A tryptophan, carried on a strand near the end of the target chain, was the most distinctive residue of this site. Beside it lay leucines, a tyrosine and an arginine, with a largely polar helix running alongside. The target was a nuclear transport factor 2 family protein from Alphaproteobacteria, and the binder was an 88-residue helical miniprotein. All structures and outcomes here are model predictions, untested at the bench.

Target sequence: MPDNTVAENVRAAVQFYLDALYFGDVEGFRAVFHPRAQLYSATDGKLVNLNVNAYLDLVANRPSPQEKGDERQDEILALSVASPTTAHARVRDVYLPKRFIDDLTFVLVDGKWQIVSKVWHFDL

Starting binder: NIFEDLAAFYEVLLDMIASSDKSPEEKARLTRIVHRLQELLRELREAQREIERRGPGNPAARARYAALLREDRREKREFYEENGSWFG

Predicted complex (target, then binder):
């Protein structure tokens, strides 16, 4: 079974990600995403891919969920620490009217849990 | 580098618009915005190089870069107001 401290650290990183999303915190995202992270989706059956730079530019130039007045509806649905350096979280979040499920893969690099992959799906 | 990353991303947006179930009129409006963003990206890269050539304190070079950034932000905001966000 994973150490409670390790799981707490991963959970803190996931919560930090959710906060950055809700508030549109570009610098927060820069801290929690690894610079080489890749983001993927196939919500409509076609693969979409962007890197962190493009995602941060998107976040910087859209109204945040908080600015839009979205009721906060994020939730950690699953969290797993599979090894000393790997973890995964599944979360729910919103950019209304769209509702998102994100699968986040974390690695431990230089003592920090950082996202290296985000895979998402959304519904209306 | 940010310019290459955004160039690749704008091609993704064009593909997503083309394959979406939006009306032809909505696709045309969104495509126009992305094409303008592609033009702005080239102009911003040139303006940044001009600042490097003339010096970071040059008022005209800085003013041009700032004006392009304002237009870039307006076009991106229009895109999100028209389309919403495909990205969480």
């Amino acid at each position: 079974m994973p150490d409670n401290t390790v799981a707490e650290n991963v959970r803190a990183a996931v919560q930090f990600y959710l906060d950055a999303l809700y508030f549109g915190d570009v610098e927060g995202f820069r801290a929690v995403f690894h610079p080489r992270a890749q983001l993927y989706s196939a919500t409509d059956g076609k693969l979409v891919n962007l890197n962190v730079n493009a995602y941060l530019d998107l976040v910087a130039n859209r109204p945040s969920p908080q600015e839009k007045g979205d009721e906060r509806q994020d939730e950690i649905l699953a969290l797993s620490v599979a090894s000393p350096t790997t973890a995964h979280a599944r979360v729910r979040d919103v950019y209304l009217p769209k509702r998102f499920i994100d699968d986040l893969t974390f690695v431990l690099v230089d003592g920090k849990w950082q996202i290296v992959s985000k895979v998402w799906h959304f519904d209306l | 580098n940010i310019f290459e990353d955004l160039a690749a991303f704008y091609e993704v947006l064009l593909d997503m618009i083309a394959s979406s179930d939006k009306s032809p009129e909505e696709k045309a409006r969104l495509t126009r915005i992305v094409h303008r963003l592609q033009e702005l990206l080239r102009e911003l890269r040139e303006a940044q190089r001009e600042i490097e050539r003339r010096g970071p304190g040059n008022p005209a070079a800085r003013a041009r870069y700032a004006a392009l950034l304002r237009e870039d932000r307006r076009e991106k905001r229009e895109f999100y107001e028209e389309n919403g966000s495909w990205f969480g």

At the start, the binder's first helix lay against the target's V48, L50, N51, N53, A54 and D57. Its third helix crossed the target from D57 to P63, and its last residues reached the tryptophan, W120. Each variant was built on, and compared with, the best design so far, called the current lead.

## Variant 1: N58S

Under N58S, predicted affinity for the target held steady. This binder loop position made no lasting contact as asparagine or serine, so the exchange of small polar side chains probably went unnoticed at the interface.

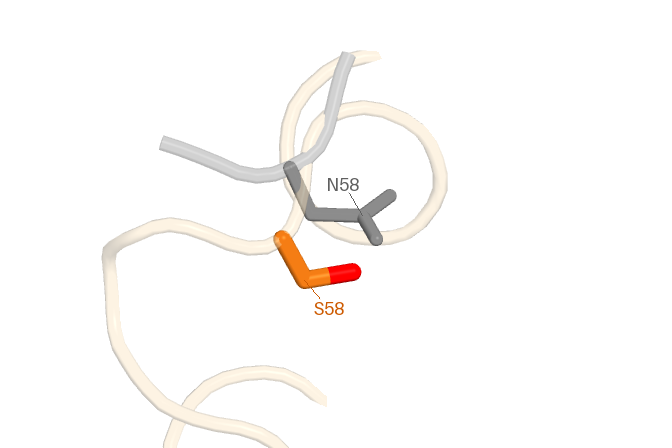
N58S, with no target residue near enough to draw; close-ups show the old side chain in gray, the new in orange and target residues in blue. Each close-up shows one of several predicted models, with close polar atoms joined by dashes; the discussion ignores those that don't recur across predictions.

## Variant 2: K76N

The computed change in binding for K76N was negligible. On the binder's third helix, K76 had formed a salt bridge with target D57 and rested against N61. Asparagine kept only the N61 contact, and binder F87 lost touch with target V48. The salt bridge appeared dispensable, as exposed ion pairs often are.

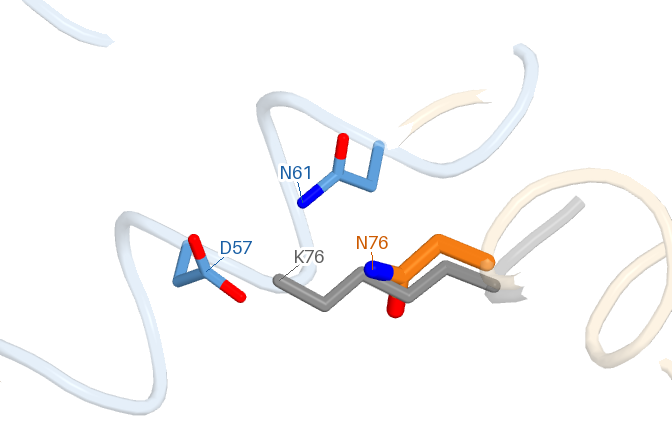
K76N beside target D57 and N61.

## Variant 3: D5Q

With D5Q, the modelled interaction suffered. In the first helix, D5 had hydrogen-bonded to target N51 and N53. The longer glutamine bonded instead to the backbone of target L50 and N51, leaving N53, while binder M16 came away from target V48. Aspartate's short reach and charge seemed better suited to the asparagines.

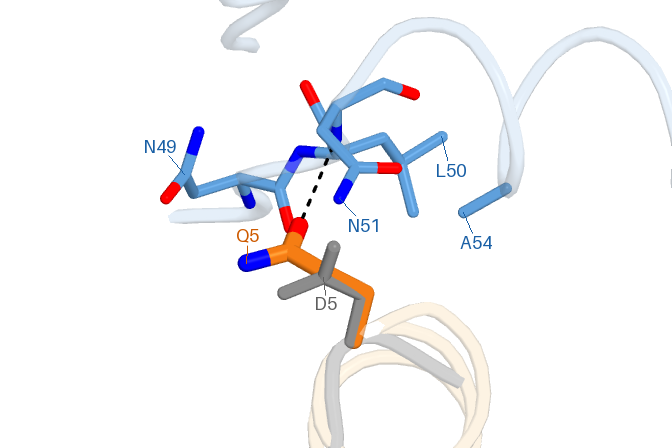
D5Q, with the old binder laid onto the new pose, near target N49, L50, N51 and A54.

## Variant 4: M16S

M16S was expected to weaken binding. Farther along the first helix, methionine had covered target V48. Serine gave that up for a hydrogen bond to target D44, and binder D5 lost its hold on N53. The new polar contact probably could not repay those losses.

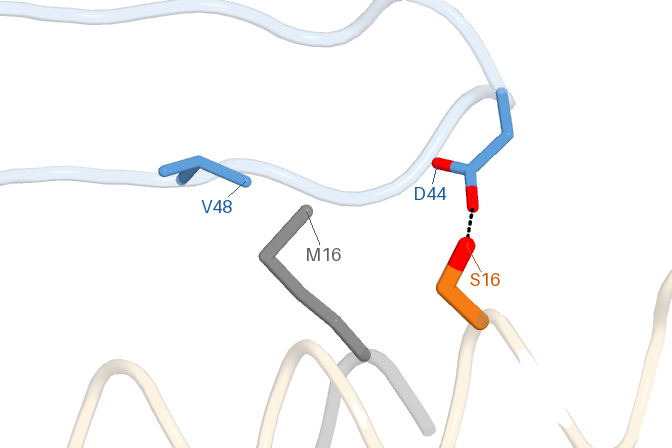
M16S with target D44 and V48.

## Variant 5: F87M

F87M, placed in the current lead, left predicted binding about where it was. The phenylalanine in the binder's tail had nestled among target V48, L50, L58 and W120. Methionine touched L50, Y55 and W120 and kept the backbone hydrogen bond to R62. A flexible hydrophobic chain could apparently stand in for the ring.

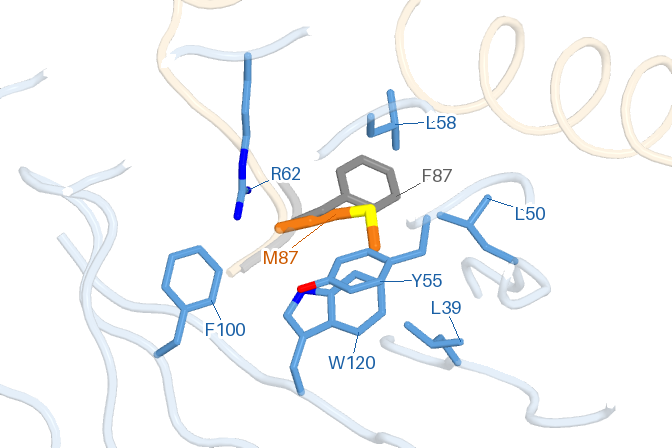
F87M among target L39, L50, Y55, L58, R62, F100 and W120.

## Variant 6: R73K

Under R73K, predicted affinity went up. Arginine and lysine alike only grazed target N61 from the third helix, and the charge was unchanged, so the contacts did not explain the gain. This variant became the current lead.

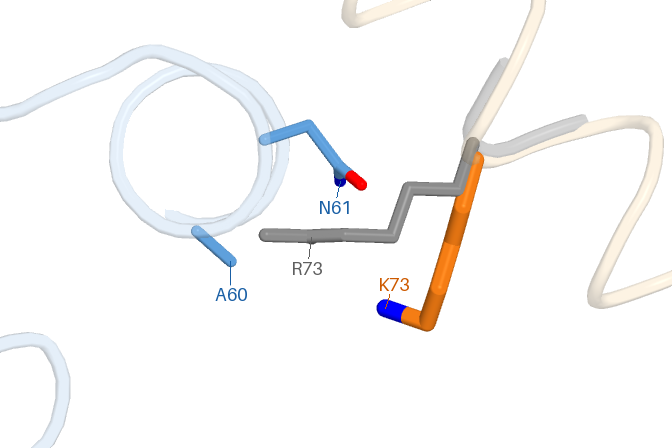
R73K near target A60 and N61.

## Variant 7: G88P

The computed change for G88P was a large drop in binding. The binder's terminal glycine had made backbone hydrogen bonds to target Y55 and K118. Proline lost these, bonding to R62 and leaning on Y55 and W120. Its neighbor F87 lost its contact with target L50 and its own bond to R62. In this setting, the rigid ring may have unseated the tail.

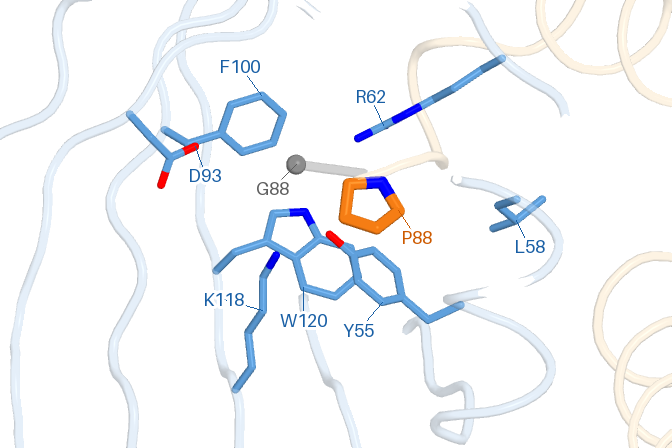
G88P amid target Y55, L58, R62, D93, F100, K118 and W120.

## Variant 8: L6F and K76R

With L6F and K76R together, the modelled interaction suffered badly. Binder position 6 still lay against target D57, and arginine kept the salt bridge to D57 but left N61. In the tail, the backbone bonds from F87 to target R62 and from G88 to K118 disappeared. Enlarging side chains on both sides of D57 may have crowded the interface, but neither edit was tested alone.

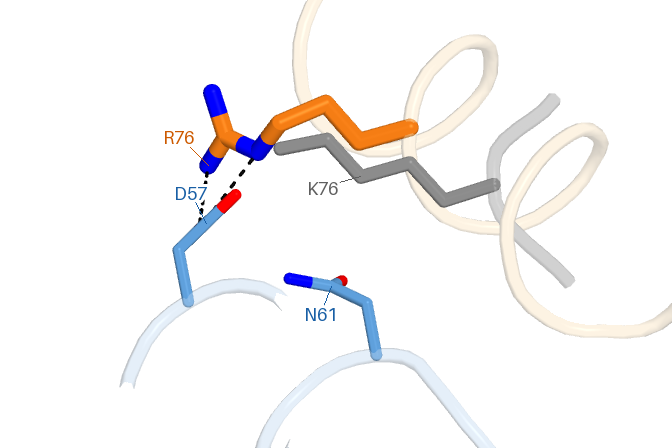
K76R beside target D57 and N61.

## Variant 9: G88V

G88V was expected to reduce affinity. Valine kept the terminal backbone bond to target Y55, traded the one to K118 for R62, and touched F100. The added hydrophobic contact was evidently not enough, perhaps because the branched side chain left the chain end poorly placed for K118.

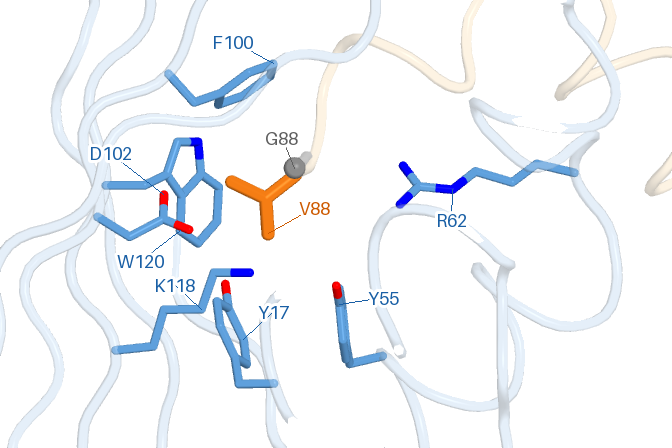
G88V amid target Y17, Y55, R62, F100, D102, K118 and W120.

## Variant 10: L6Y and S19Y

L6Y and S19Y, placed together in the current lead, shifted predicted binding sharply downward. Binder Y6 added target A54 to its D57 contact. Y19, replacing a serine that had brushed target K46, lay against D44 and bonded to its backbone, while binder D15 gained a salt bridge to K46. These gains did not account for the decline. An aromatic at position 6 was common to this variant and variant 8, making it a suspect, though never an isolated one.

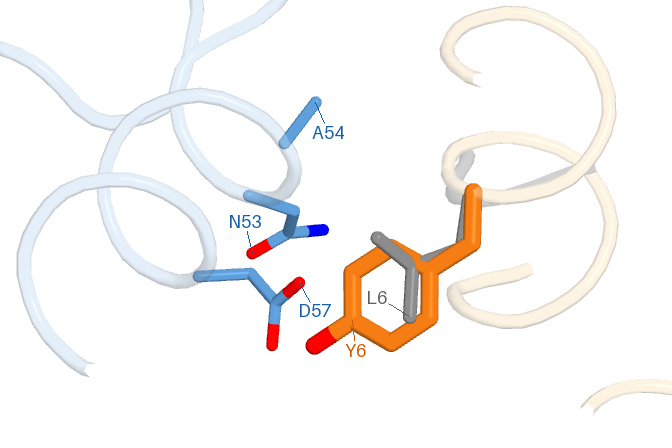
L6Y against target N53, A54 and D57.

## Variant 11: Q48M

Under Q48M, predicted affinity rose. This position on the binder's second helix had no persistent target contact before or after, although binder R77 now touched target N61. Methionine favors helices and may have acted indirectly through the binder's fold. The edit joined R73K in the current lead.

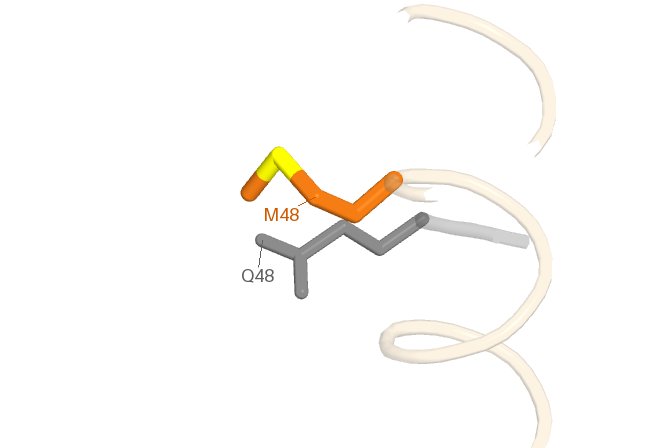
Q48M, with no target residue close enough to draw.

## Variant 12: S19G

The computed binding for S19G showed little change. In the current lead, this first-helix serine hydrogen-bonded to target K46. Glycine removed that bond, and binder R77 slipped off target N61, suggesting that neither contact contributed much.

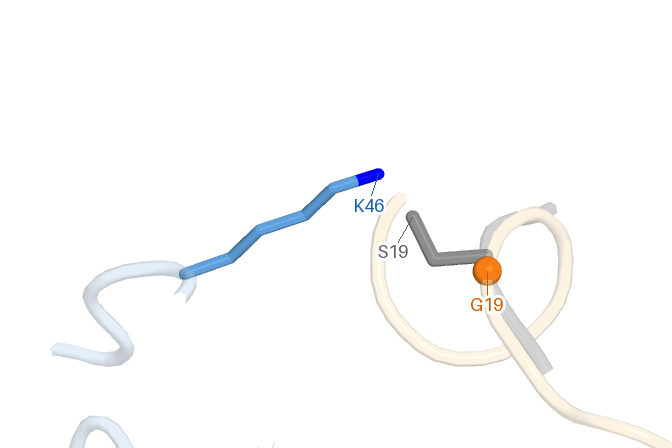
S19G near target K46.

## Variant 13: R77N

The modelled interaction was essentially unaffected by R77N. Arginine had rested on target N61 from the third helix, whereas the shorter asparagine scarcely reached it. That made this contact an unlikely source of the gain from Q48M.

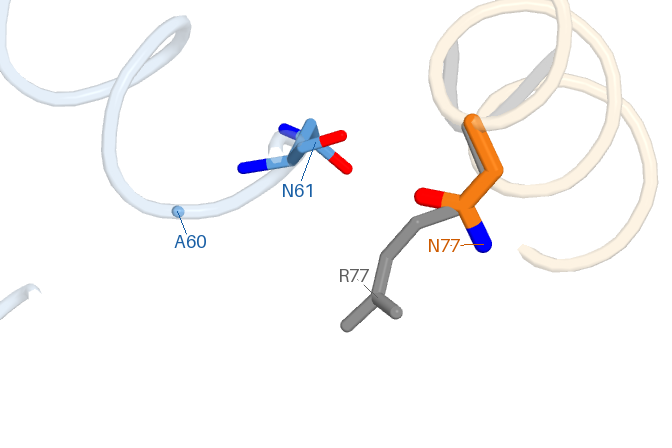
R77N near target A60 and N61.

## Variant 14: Y80E

Y80E was expected to weaken binding greatly. The third-helix tyrosine had spread across target L58, N61 and R62, and glutamate retained only R62. The pose shifted, and binder D5 lost its bond to target N53. The broad ring had probably braced the interface in a way that a charged chain could not, even beside an arginine.

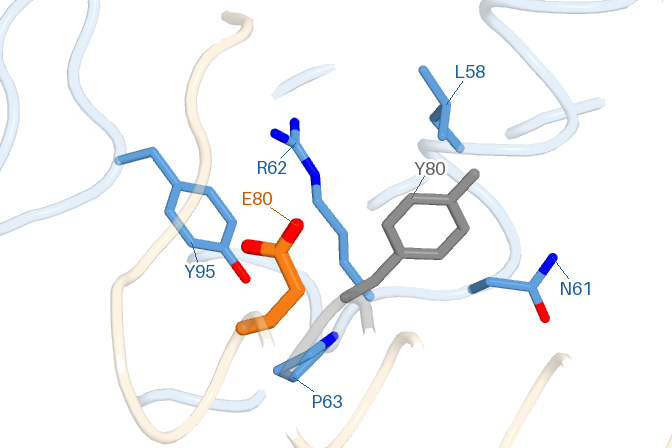
Y80E with target L58, N61, R62, P63 and Y95.

## Variant 15: N83A and G88P

N83A and G88P, placed together in the current lead, shifted predicted binding favorably. Binder position 83, late in the third helix, made no stable target contact either way. The terminal glycine had been bonded to target Y55 and R62. Proline kept those backbone bonds, added K118, and fitted against F100, D102, K118 and W120. Binder F9 also reached target L58.

The same proline had fared poorly in variant 7, so its fit seemed to depend on context. Alanine may have helped position the tail, but Q48M had also arrived since then, and neither new edit could take sole credit. Both were carried forward.

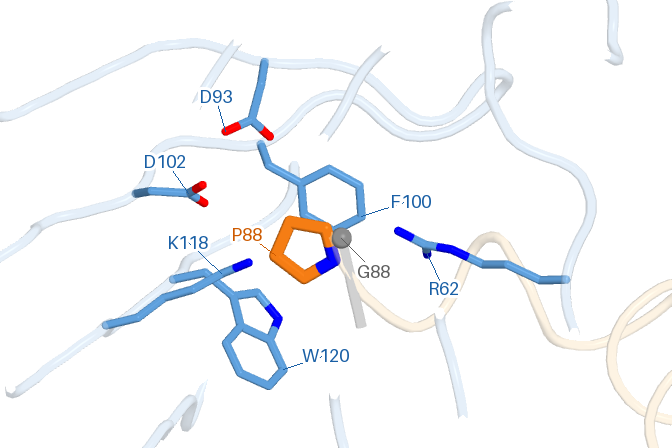
G88P amid target R62, D93, F100, D102, K118 and W120.

## Variant 16: D5H

Under D5H, predicted affinity fell steeply. Histidine kept the hydrogen bond to target N51 but lost all contact with N53. As with glutamine, a larger, largely uncharged side chain seemed unable to bridge the asparagines as aspartate had.

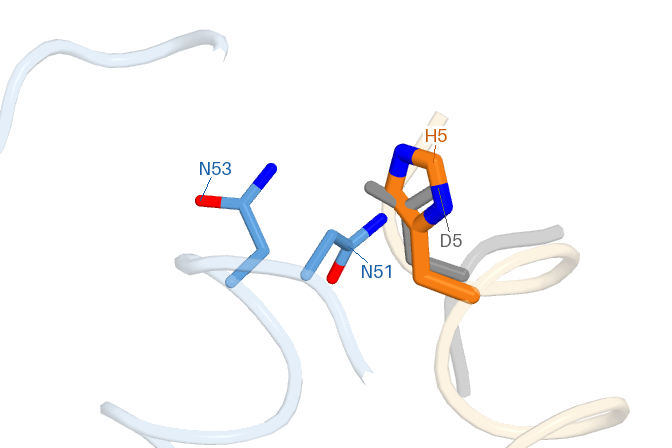
D5H beside target N51 and N53.

## What the predictions favored

The best design was variant 15, carrying Q48M, R73K, N83A and G88P. Its predicted binding was far better than that of the starting binder, and its interface was modelled with confidence.

Final binder: NIFEDLAAFYEVLLDMIASSDKSPEEKARLTRIVHRLQELLRELREAMREIERRGPGNPAARARYAALLREDKREKREFYEEAGSWFP

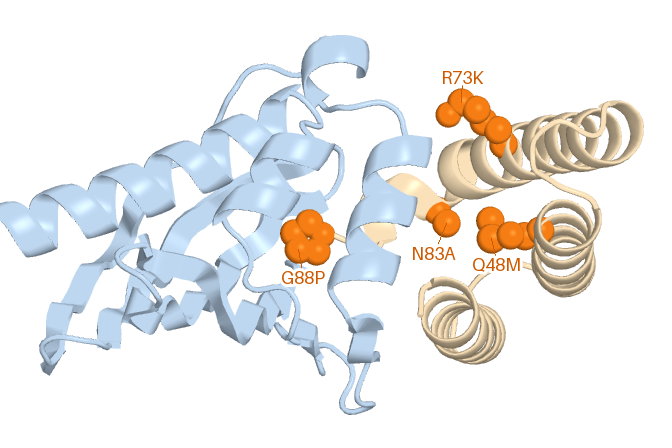
The final complex, with the target in pale blue, the binder in pale orange and side chains that differ from the start as orange spheres.

The predictions favored a binder with aspartate at position 5 to bridge target N51 and N53, a hydrophobic side chain at 16 over target V48, and a broad ring at 80 across target L58, N61 and R62. Position 87 accepted phenylalanine or methionine against target L50 and W120. The chain end did best with its backbone bonded to target Y55, R62 and K118 and a proline against F100 and W120, although proline helped only in the company of Q48M and N83A.

Lysine was preferred to arginine at binder position 73, and in the final model it hydrogen-bonded to target N61 and the backbone of A60. Binder F9 covered target L50, A54 and L58 but was never varied. Positions 19, 58, 76 and 77 tolerated smaller side chains.

The models argued against glutamine or histidine at binder position 5, serine at 16, glutamate at 80 and valine at 88, and less conclusively against aromatics at 6. Added contacts alone were a poor guide, and keeping the first helix and the tail seated appeared to matter more.